Engineering an antibody Fv against a bacterial TOBE domain protein

The target is a bacterial TOBE domain protein: MKLSARNILAGKVTAVETGNVTTHVKIDIGGTVVTASITNEAAADLALKVGDEACAIIKASDVIVGKN

The starting Fv, with VH and VL each numbered sequentially, is: VH: QVQLVESGGGVVRPGRSLRLSCAASGFTFSDYSMNWVRQAPGKGLEWVAYINSNGNKIYYRDSVKGRFTISRDDSKNTLYLQMNSLRTEDTAVYYCARDLLNGDDDDFDLFIMAVWGLGTTVTVSS VL: DIVMTQSPLSLSVTPGEPASISCRSSQSLGEENNVAMLDWYLQKPGHSPQLLIYLSRLRASGVPDRFSGSGSGTEYTLKISRVEAEDVGVYYCMQAEEIPPTFGQGTKLEIK

The predicted pose of the binder on its target:
Amino acid sequence: MKLSARNILAGKVTAVETGNVTTHVKIDIGGTVVTASITNEAAADLALKVGDEACAIIKASDVIVGKN
Amino acid sequence: QVQLVESGGGVVRPGRSLRLSCAASGFTFSDYSMNWVRQAPGKGLEWVAYINSNGNKIYYRDSVKGRFTISRDDSKNTLYLQMNSLRTEDTAVYYCARDLLNGDDDDFDLFIMAVWGLGTTVTVSS
Amino acid sequence: DIVMTQSPLSLSVTPGEPASISCRSSQSLGEENNVAMLDWYLQKPGHSPQLLIYLSRLRASGVPDRFSGSGSGTEYTLKISRVEAEDVGVYYCMQAEEIPPTFGQGTKLEIK
């Protein structure tokens, strides 16, 4: 059985900004920066540091398509 | 300290039932998808069952479908595997395993098993 | 189901030397930006499995950088640049491109 559609965007961590409850992670995916907001627990599980190789994983159904 | 501890294994005859429990501590259990993975004596790893964080997606390997039921009780931080109609080929060490936290990911199902329990032994023999 | 085939099934390595373990899938695991739904686990003697590499190339927390993953399509490789005594155990690849997730048969690594 095939899993639901997902977008996996490989890149490099350019910022890890820990707040009270959430961590903002910026990932450069080849000239574009994606920002994620994850729990501090999730960031600790991944041991994220600036310079790490990482992926942004986005549900296909969450991507909004715009056109001119 | 993140920890998973399985219990409920034992020696039973074919056709009988066992219920395995996996007690979780050191993390927010309700946020995580969970798996059961088994290992027959001297053999490799075999995935058995999966339940996502909110319990609305459940998958089984074909050989246990209809006999095994995975469930979770988030108020008790516990994962369960009800094993009915046990067969000799179900003999294995059973591990529970926690996926990486990825928020609400009902559609992802990544199966990246970052934390494993200690295992509990199930022996099905005549 | 996707069948995962590992090679070699066993290897002996002199400490300080490199090791390489291959994993072949019966069908392409799909890839986007050079990652695939393929993970590597190590089971040390007498222990539970532990995650080493996920998404074919990302190191799990606490895994030394002498471990690396690579590959695409149907061929994937785990490399250890300098084998140490604590690396002894059985290595498993696992695909999660399709349900059921399936493991390779394992590769036993020993110190020569």

All structures and binding effects described here are inferred by computation, not observed in experiments.

The first mutant combines VL E97Y and I99V, and predicted binding is essentially unchanged. VL Glu97 forms a salt bridge with target Arg6, whereas tyrosine only grazes target Leu3. VL Val99 keeps the contacts of isoleucine. Elsewhere, VL Glu32 loses a hydrogen bond, while a new backbone hydrogen bond from VH Asp109 to target Arg6 may offset the losses. The starting design remains the incumbent, the best so far and the parent of the next mutant.

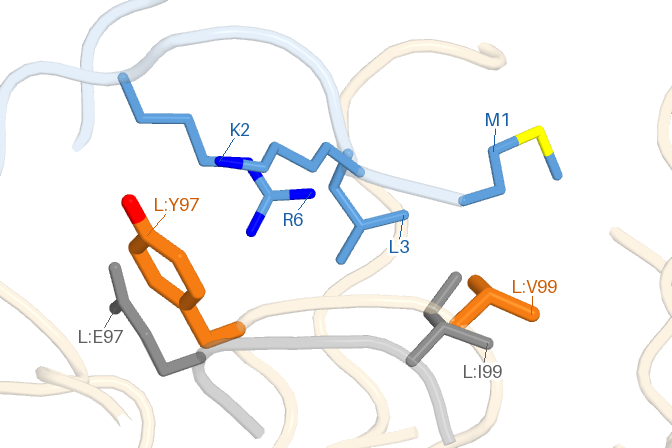
VL E97Y and I99V near target Met1, Lys2, Leu3 and Arg6, with old side chains gray, new ones orange and target residues blue. Dashes in these pictures mark polar contacts in a single prediction; the description keeps to bonds found in a majority of the models.

With VH Y32R, predicted affinity increases. The CDR-H1 tyrosine lies against target Glu41 and hydrogen-bonds to Asp45, about one turn along the same helix. Arginine forms salt bridges with both, so its positive charge probably suits this acidic surface better. A close approach of like charges, VH Asp31 and target Glu41, also disappears. This mutant becomes the incumbent.

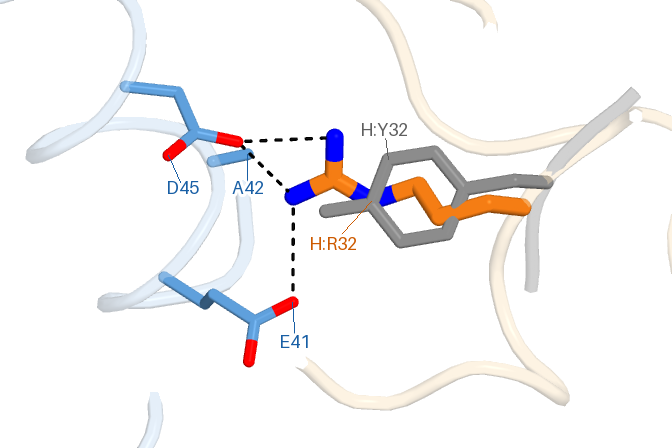
VH Y32R beside target Glu41, Ala42 and Asp45.

VL I99V alone leaves predicted binding about the same. Either CDR-L3 residue touches target Met1 and Leu3 and makes a main-chain hydrogen bond with Met1, so the extra carbon of isoleucine seems dispensable. The incumbent is retained.

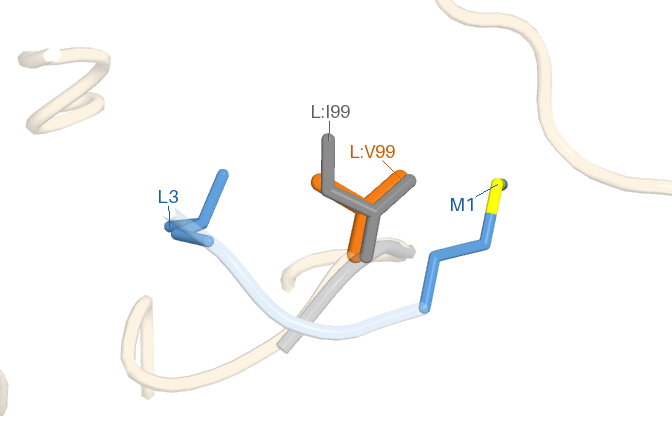
VL I99V beside target Met1 and Leu3.

A mutant carrying VH T28R and L100K with VL I99M is predicted to bind worse. VH Arg28 trades the hydrogen bonds of threonine to target Glu41 for a salt bridge, and VL Met99 preserves the existing contacts. In CDR-H3, VH Lys100 scarcely reaches target Leu46, against which leucine rests, and VH Leu101 loses that contact too. Disruption of this hydrophobic patch is a plausible cause, although the replacements are not tested separately. None is kept.

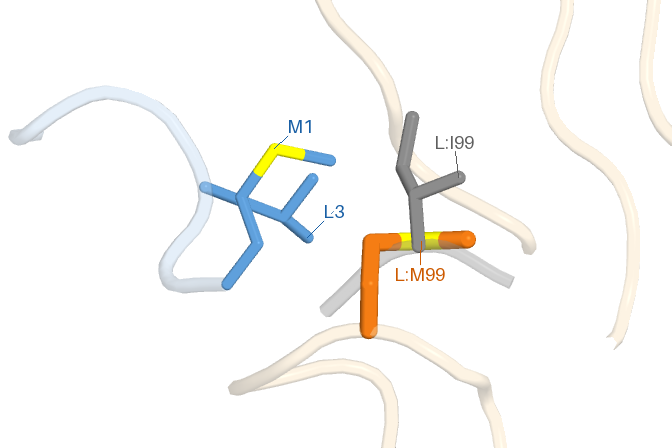
VL I99M with target Met1 and Leu3.

Combining VH T28L and F108D with VL E98F reduces predicted binding. VH Phe108 in CDR-H3 lies against target Arg6, Ile57 and Lys59, but aspartate finds no lasting partner, even though two of these are basic. VH Leu28 retains only the backbone hydrogen bond to target Glu41. These losses probably outweigh the added contact of VL Phe98 with target Met1, and the incumbent stands.

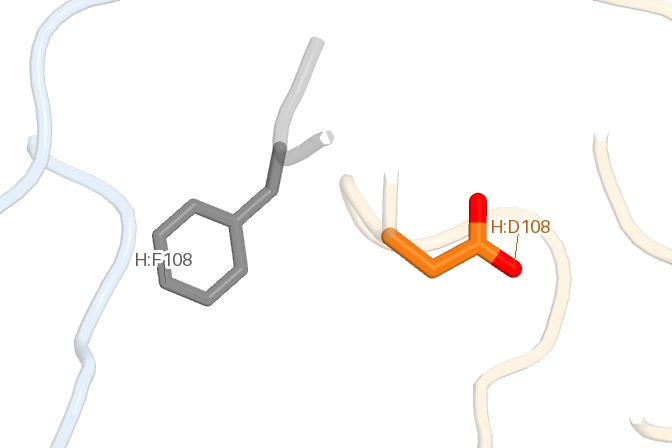
VH F108D, with the old binder superimposed on the new pose and no target residue near enough to draw.

When VH R32S is paired with VL L55Y, predicted affinity decreases sharply. No reliable bound structure emerges, so any explanation rests on the old contacts. Serine cannot reproduce the salt bridges of VH Arg32, and tyrosine may be too bulky where VL Leu55 of CDR-L2 meets target Cys55. The pair is discarded.

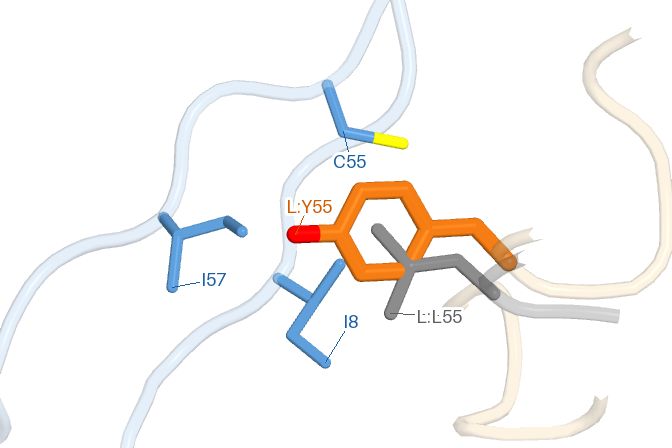
VL L55Y with target Ile8, Cys55 and Ile57.

The VL triple mutant M37G, Y54A and L58D is predicted to bind far worse. In the incumbent, VL Met37 contacts target Arg6, VL Tyr54 in the framework brushes target Leu46, and VL Leu58 covers target Glu53, Ala54 and Cys55. The replacements strip away nonpolar surface and could place a carboxylate beside target Glu53. These causes remain conjectural because the mutant cannot be placed on the target with confidence, and it is dropped.

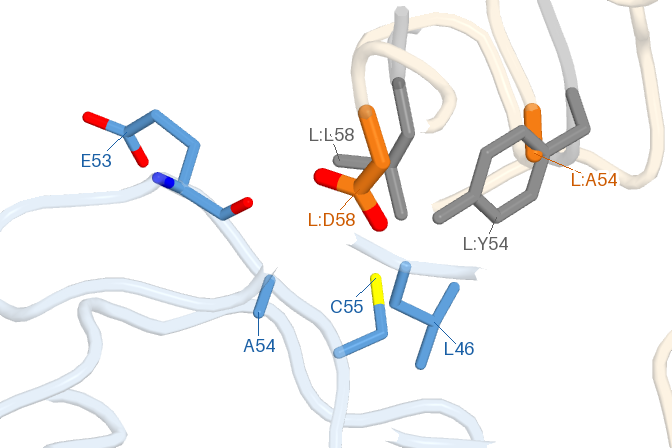
VL Y54A and L58D with target Leu46, Glu53, Ala54 and Cys55.

With VL Y54R and S61I, predicted binding is reduced. VL Arg54 is as marginal to target Leu46 as the tyrosine, while VL Ile61 sits more snugly than serine against target Ala47. VH Asp31 again approaches target Glu41, which may be unfavorable, but the contacts at the replaced positions do not explain the decline. Neither replacement is retained.

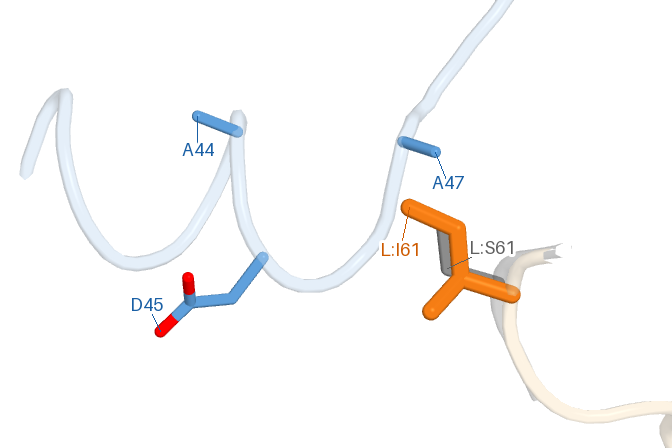
VL S61I near target Ala44, Asp45 and Ala47.

VH D104L together with VL N33G improves predicted binding. Neither original residue has a persistent target contact. VH Leu104 in CDR-H3 now nestles against target Thr22, Ser37, Ile38 and Thr39, a strand surface that may accept a nonpolar group more readily than a charge. VL Gly33 makes little contact itself, but its neighbor Asn34 gains hydrogen bonds to the backbone of target Arg6 and Ile8, perhaps because glycine lets CDR-L1 bend differently. Either replacement could account for the gain, which comes despite lost contacts to target Arg6, including the salt bridge from VL Glu97. Both enter the incumbent.

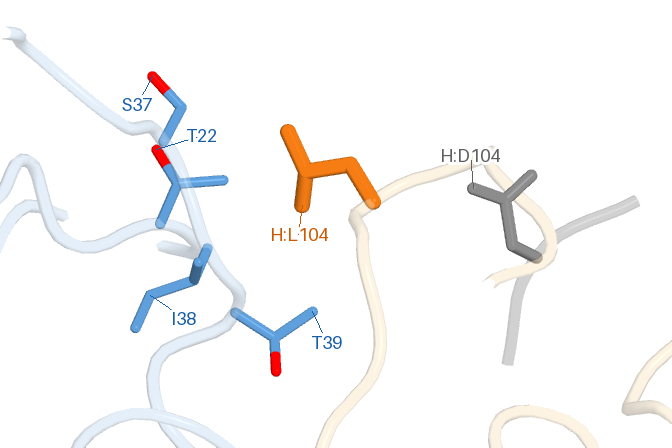
VH D104L with target Thr22, Ser37, Ile38 and Thr39, the old binder superimposed on the new pose.

For VH N56S with F108L, predicted affinity hardly moves. VH position 56 in CDR-H2 makes no sustained contact in either form. VH Leu108 gives up the contacts of phenylalanine with target Ile57 and Lys59, while VH Leu110 gains one with target Arg6, possibly in compensation. The incumbent stays.

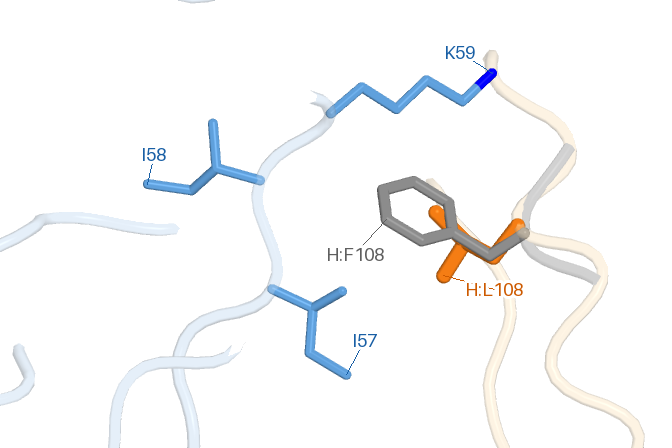
VH F108L near target Ile57, Ile58 and Lys59.

Introducing VH G103I and F108L with VL N34S decreases predicted affinity. VH Ile103 adds no stable contact, and VH Leu108 meets target Arg6 and Lys59. VL Ser34 keeps the hydrogen bond to target Ile8 but not that to Arg6, and VH Leu104 loses most of its patch. Erosion of these recently gained contacts is the likely cost, and the mutant is set aside.

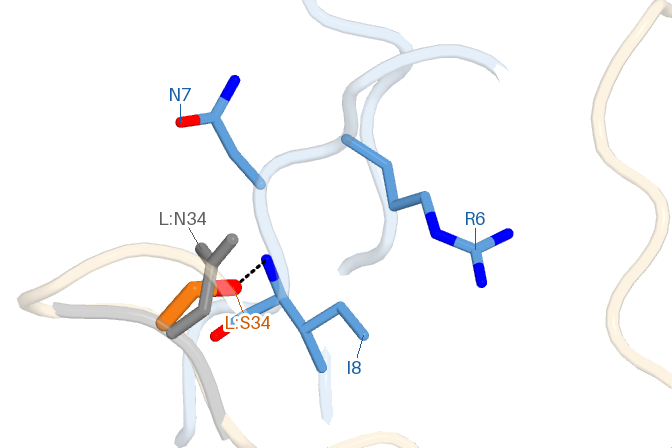
VL N34S beside target Arg6, Asn7 and Ile8.

The combination of VH K57N and F108L with VL V35M is predicted to bind better. VH position 57 has no steady partner before or after, and here VH Leu108 preserves the contacts with target Ile57 and Lys59. Like valine, VL Met35 in CDR-L1 forms a main-chain hydrogen bond with target Ile8 and lies against Ile8, Ala10 and Cys55. The longer, flexible methionine may fill this nonpolar site more fully, but the unchanged partners leave the source of the gain unresolved. All three replacements are carried forward.

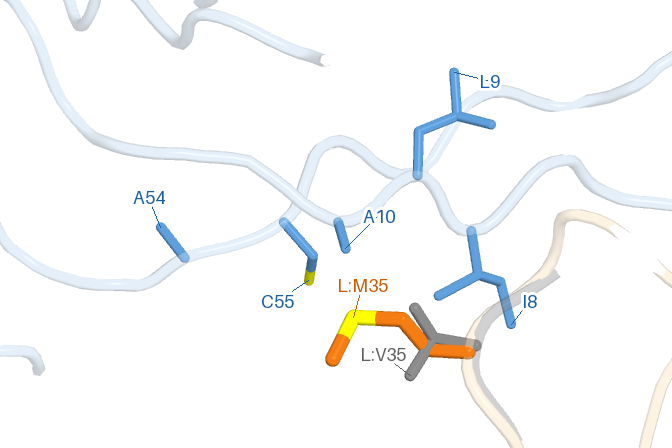
VL V35M among target Ile8, Leu9, Ala10, Ala54 and Cys55.

With VH L104N and L108W plus VL E98I, predicted binding is reduced. The polar VH Asn104 abandons the strand patch that leucine covers, and VL Ile98 loses the contact of glutamate with target Lys2. VH Trp108 spreads over target Arg6, Ile57, Ile58 and Lys59, but its broader reach apparently cannot rescue the combination. The incumbent is unaltered.

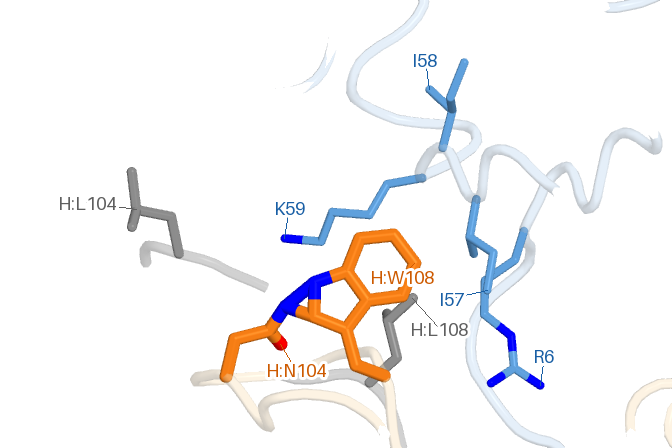
VH L104N and L108W with target Arg6, Ile57, Ile58 and Lys59, the old binder superimposed on the new pose.

VL M35I and S61Y together lower predicted affinity. VL Ile35 loses both the contact with target Cys55 and the main-chain hydrogen bond to target Ile8, and the adjacent VL Asn34 fits less closely. Branching alone is an unlikely explanation, since valine supports these position 35 contacts. VL Tyr61 gains contact with target Ala47, but the pair is not adopted.

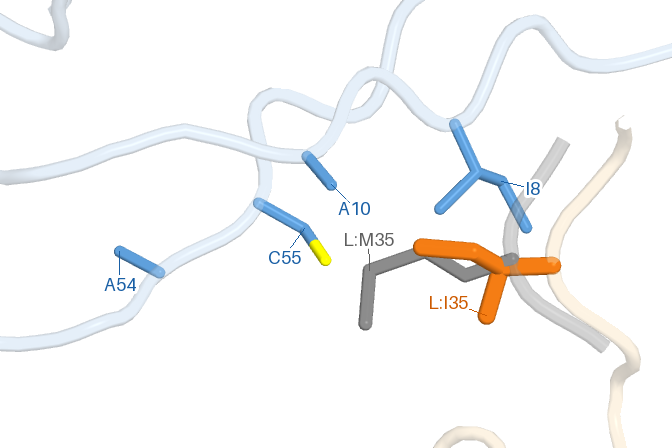
VL M35I among target Ile8, Ala10, Ala54 and Cys55.

The single replacement VH R32K reduces predicted binding. In the current incumbent the arginine forms a salt bridge with target Asp45, and lysine does the same, so the contacts do not reveal the difference. The planar guanidinium group may offer better hydrogen-bonding geometry than an amine of equal charge. Arginine is kept.

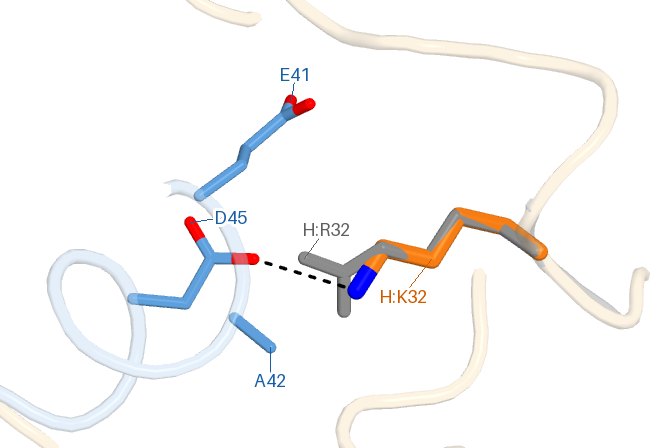
VH R32K beside target Glu41, Ala42 and Asp45.

For VH N102L with VL N34S and A96G, predicted affinity decreases greatly. VH Leu102 exchanges glancing contacts for a closer one with target Leu46, and VL Gly96 is as peripheral as alanine. VL Ser34 loses the hydrogen bond to target Arg6 and the contact with Asn7, while VH Leu104 slips from target Thr22. These losses may contribute but do not readily explain so large an effect. The mutant is rejected.

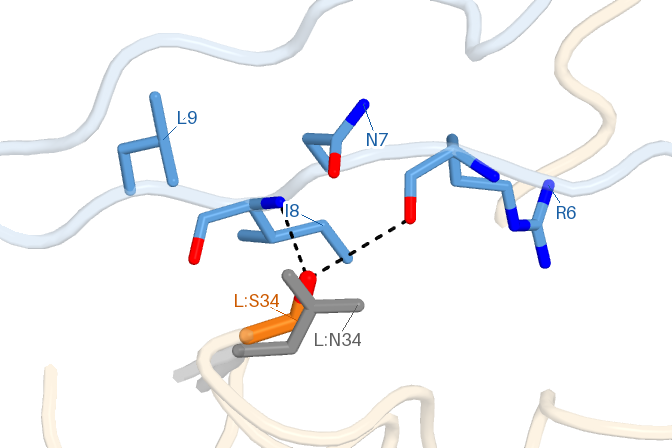
VL N34S with target Arg6, Asn7, Ile8 and Leu9.

On its own, VL N34T yields a mutant predicted to bind worse. Asparagine hydrogen-bonds to the backbone of target Arg6 and Ile8, whereas threonine holds no stable contact, and VL Met35 also loses its main-chain bond to target Ile8. The amide therefore seems to fasten this part of CDR-L1 to the target strand, and it stays in the incumbent.

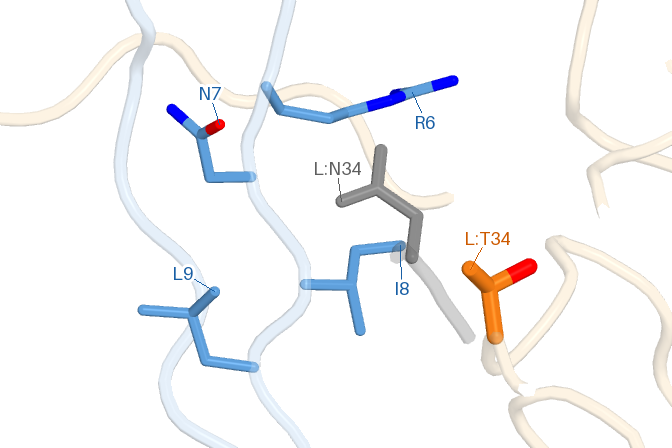
VL N34T with target Arg6, Asn7, Ile8 and Leu9.

Pairing VL N34S with I99V reduces predicted binding. VL Ser34 disengages from the target, and contacts around target Arg6 rearrange, while VL Val99 keeps those of isoleucine. Because VL I99V alone is neutral in an earlier background, the serine is the more probable cause. Neither replacement is taken up.

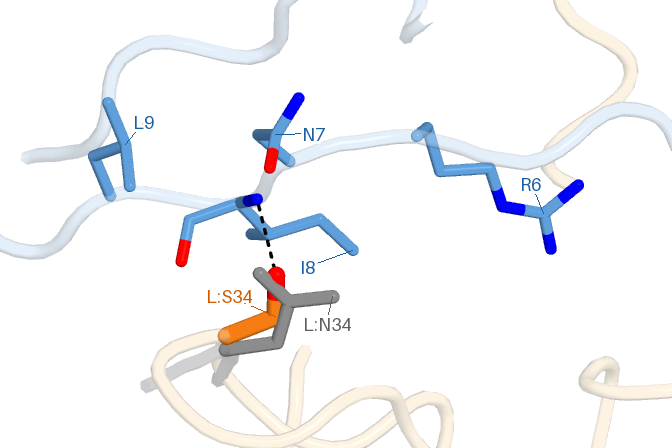
VL N34S near target Arg6, Asn7, Ile8 and Leu9.

The best design overall carries VH Y32R, K57N, D104L and F108L with VL N33G and V35M. It is predicted to bind far better than the starting Fv, with moderate confidence in the modelled interface.

Its sequence is: VH: QVQLVESGGGVVRPGRSLRLSCAASGFTFSDRSMNWVRQAPGKGLEWVAYINSNGNNIYYRDSVKGRFTISRDDSKNTLYLQMNSLRTEDTAVYYCARDLLNGLDDDLDLFIMAVWGLGTTVTVSS VL: DIVMTQSPLSLSVTPGEPASISCRSSQSLGEEGNMAMLDWYLQKPGHSPQLLIYLSRLRASGVPDRFSGSGSGTEYTLKISRVEAEDVGVYYCMQAEEIPPTFGQGTKLEIK

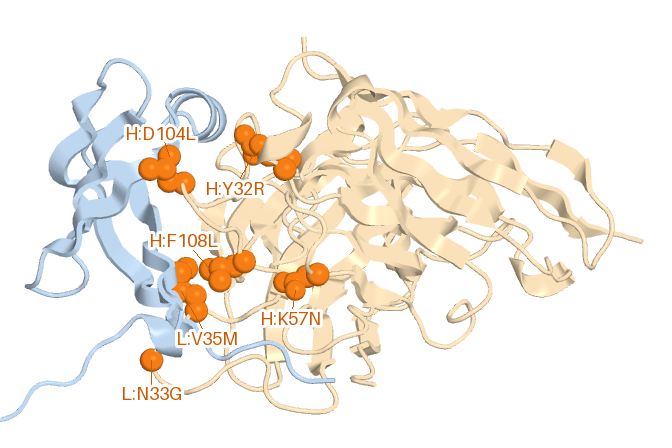
The whole final complex, with the target pale blue, the binder pale orange and side chains that differ from the start shown as orange spheres.

At the target helix, the predictions favor arginines at VH 32 and 98 facing Asp45, a hydrogen-bonding threonine at VH 28 facing Glu41, and leucines at VH 100 and 101 against Leu46. On the target strands they favor nonpolar side chains: leucine at VH 104 over Thr22 and Ser37 to Thr39, leucine or phenylalanine at VH 108 beside Ile57 and Lys59, methionine at VL 35 against Ile8, Ala10 and Cys55, and leucines at VL 55 and 58. The target backbone at Arg6 and Ile8 is best served by asparagine at VL 34, with glycine before it. At the target's N terminus, VL 99 accepts isoleucine or valine.

The clearest choices to avoid are lysine at VH 32 and threonine at VL 34, each of which reduces predicted binding by itself. With less certainty, because the evidence comes from combined replacements, the predictions also disfavor serine at VH 32 or VL 34, and polar or charged residues in place of the hydrophobic ones at VH 100, 104 and 108 and VL 58.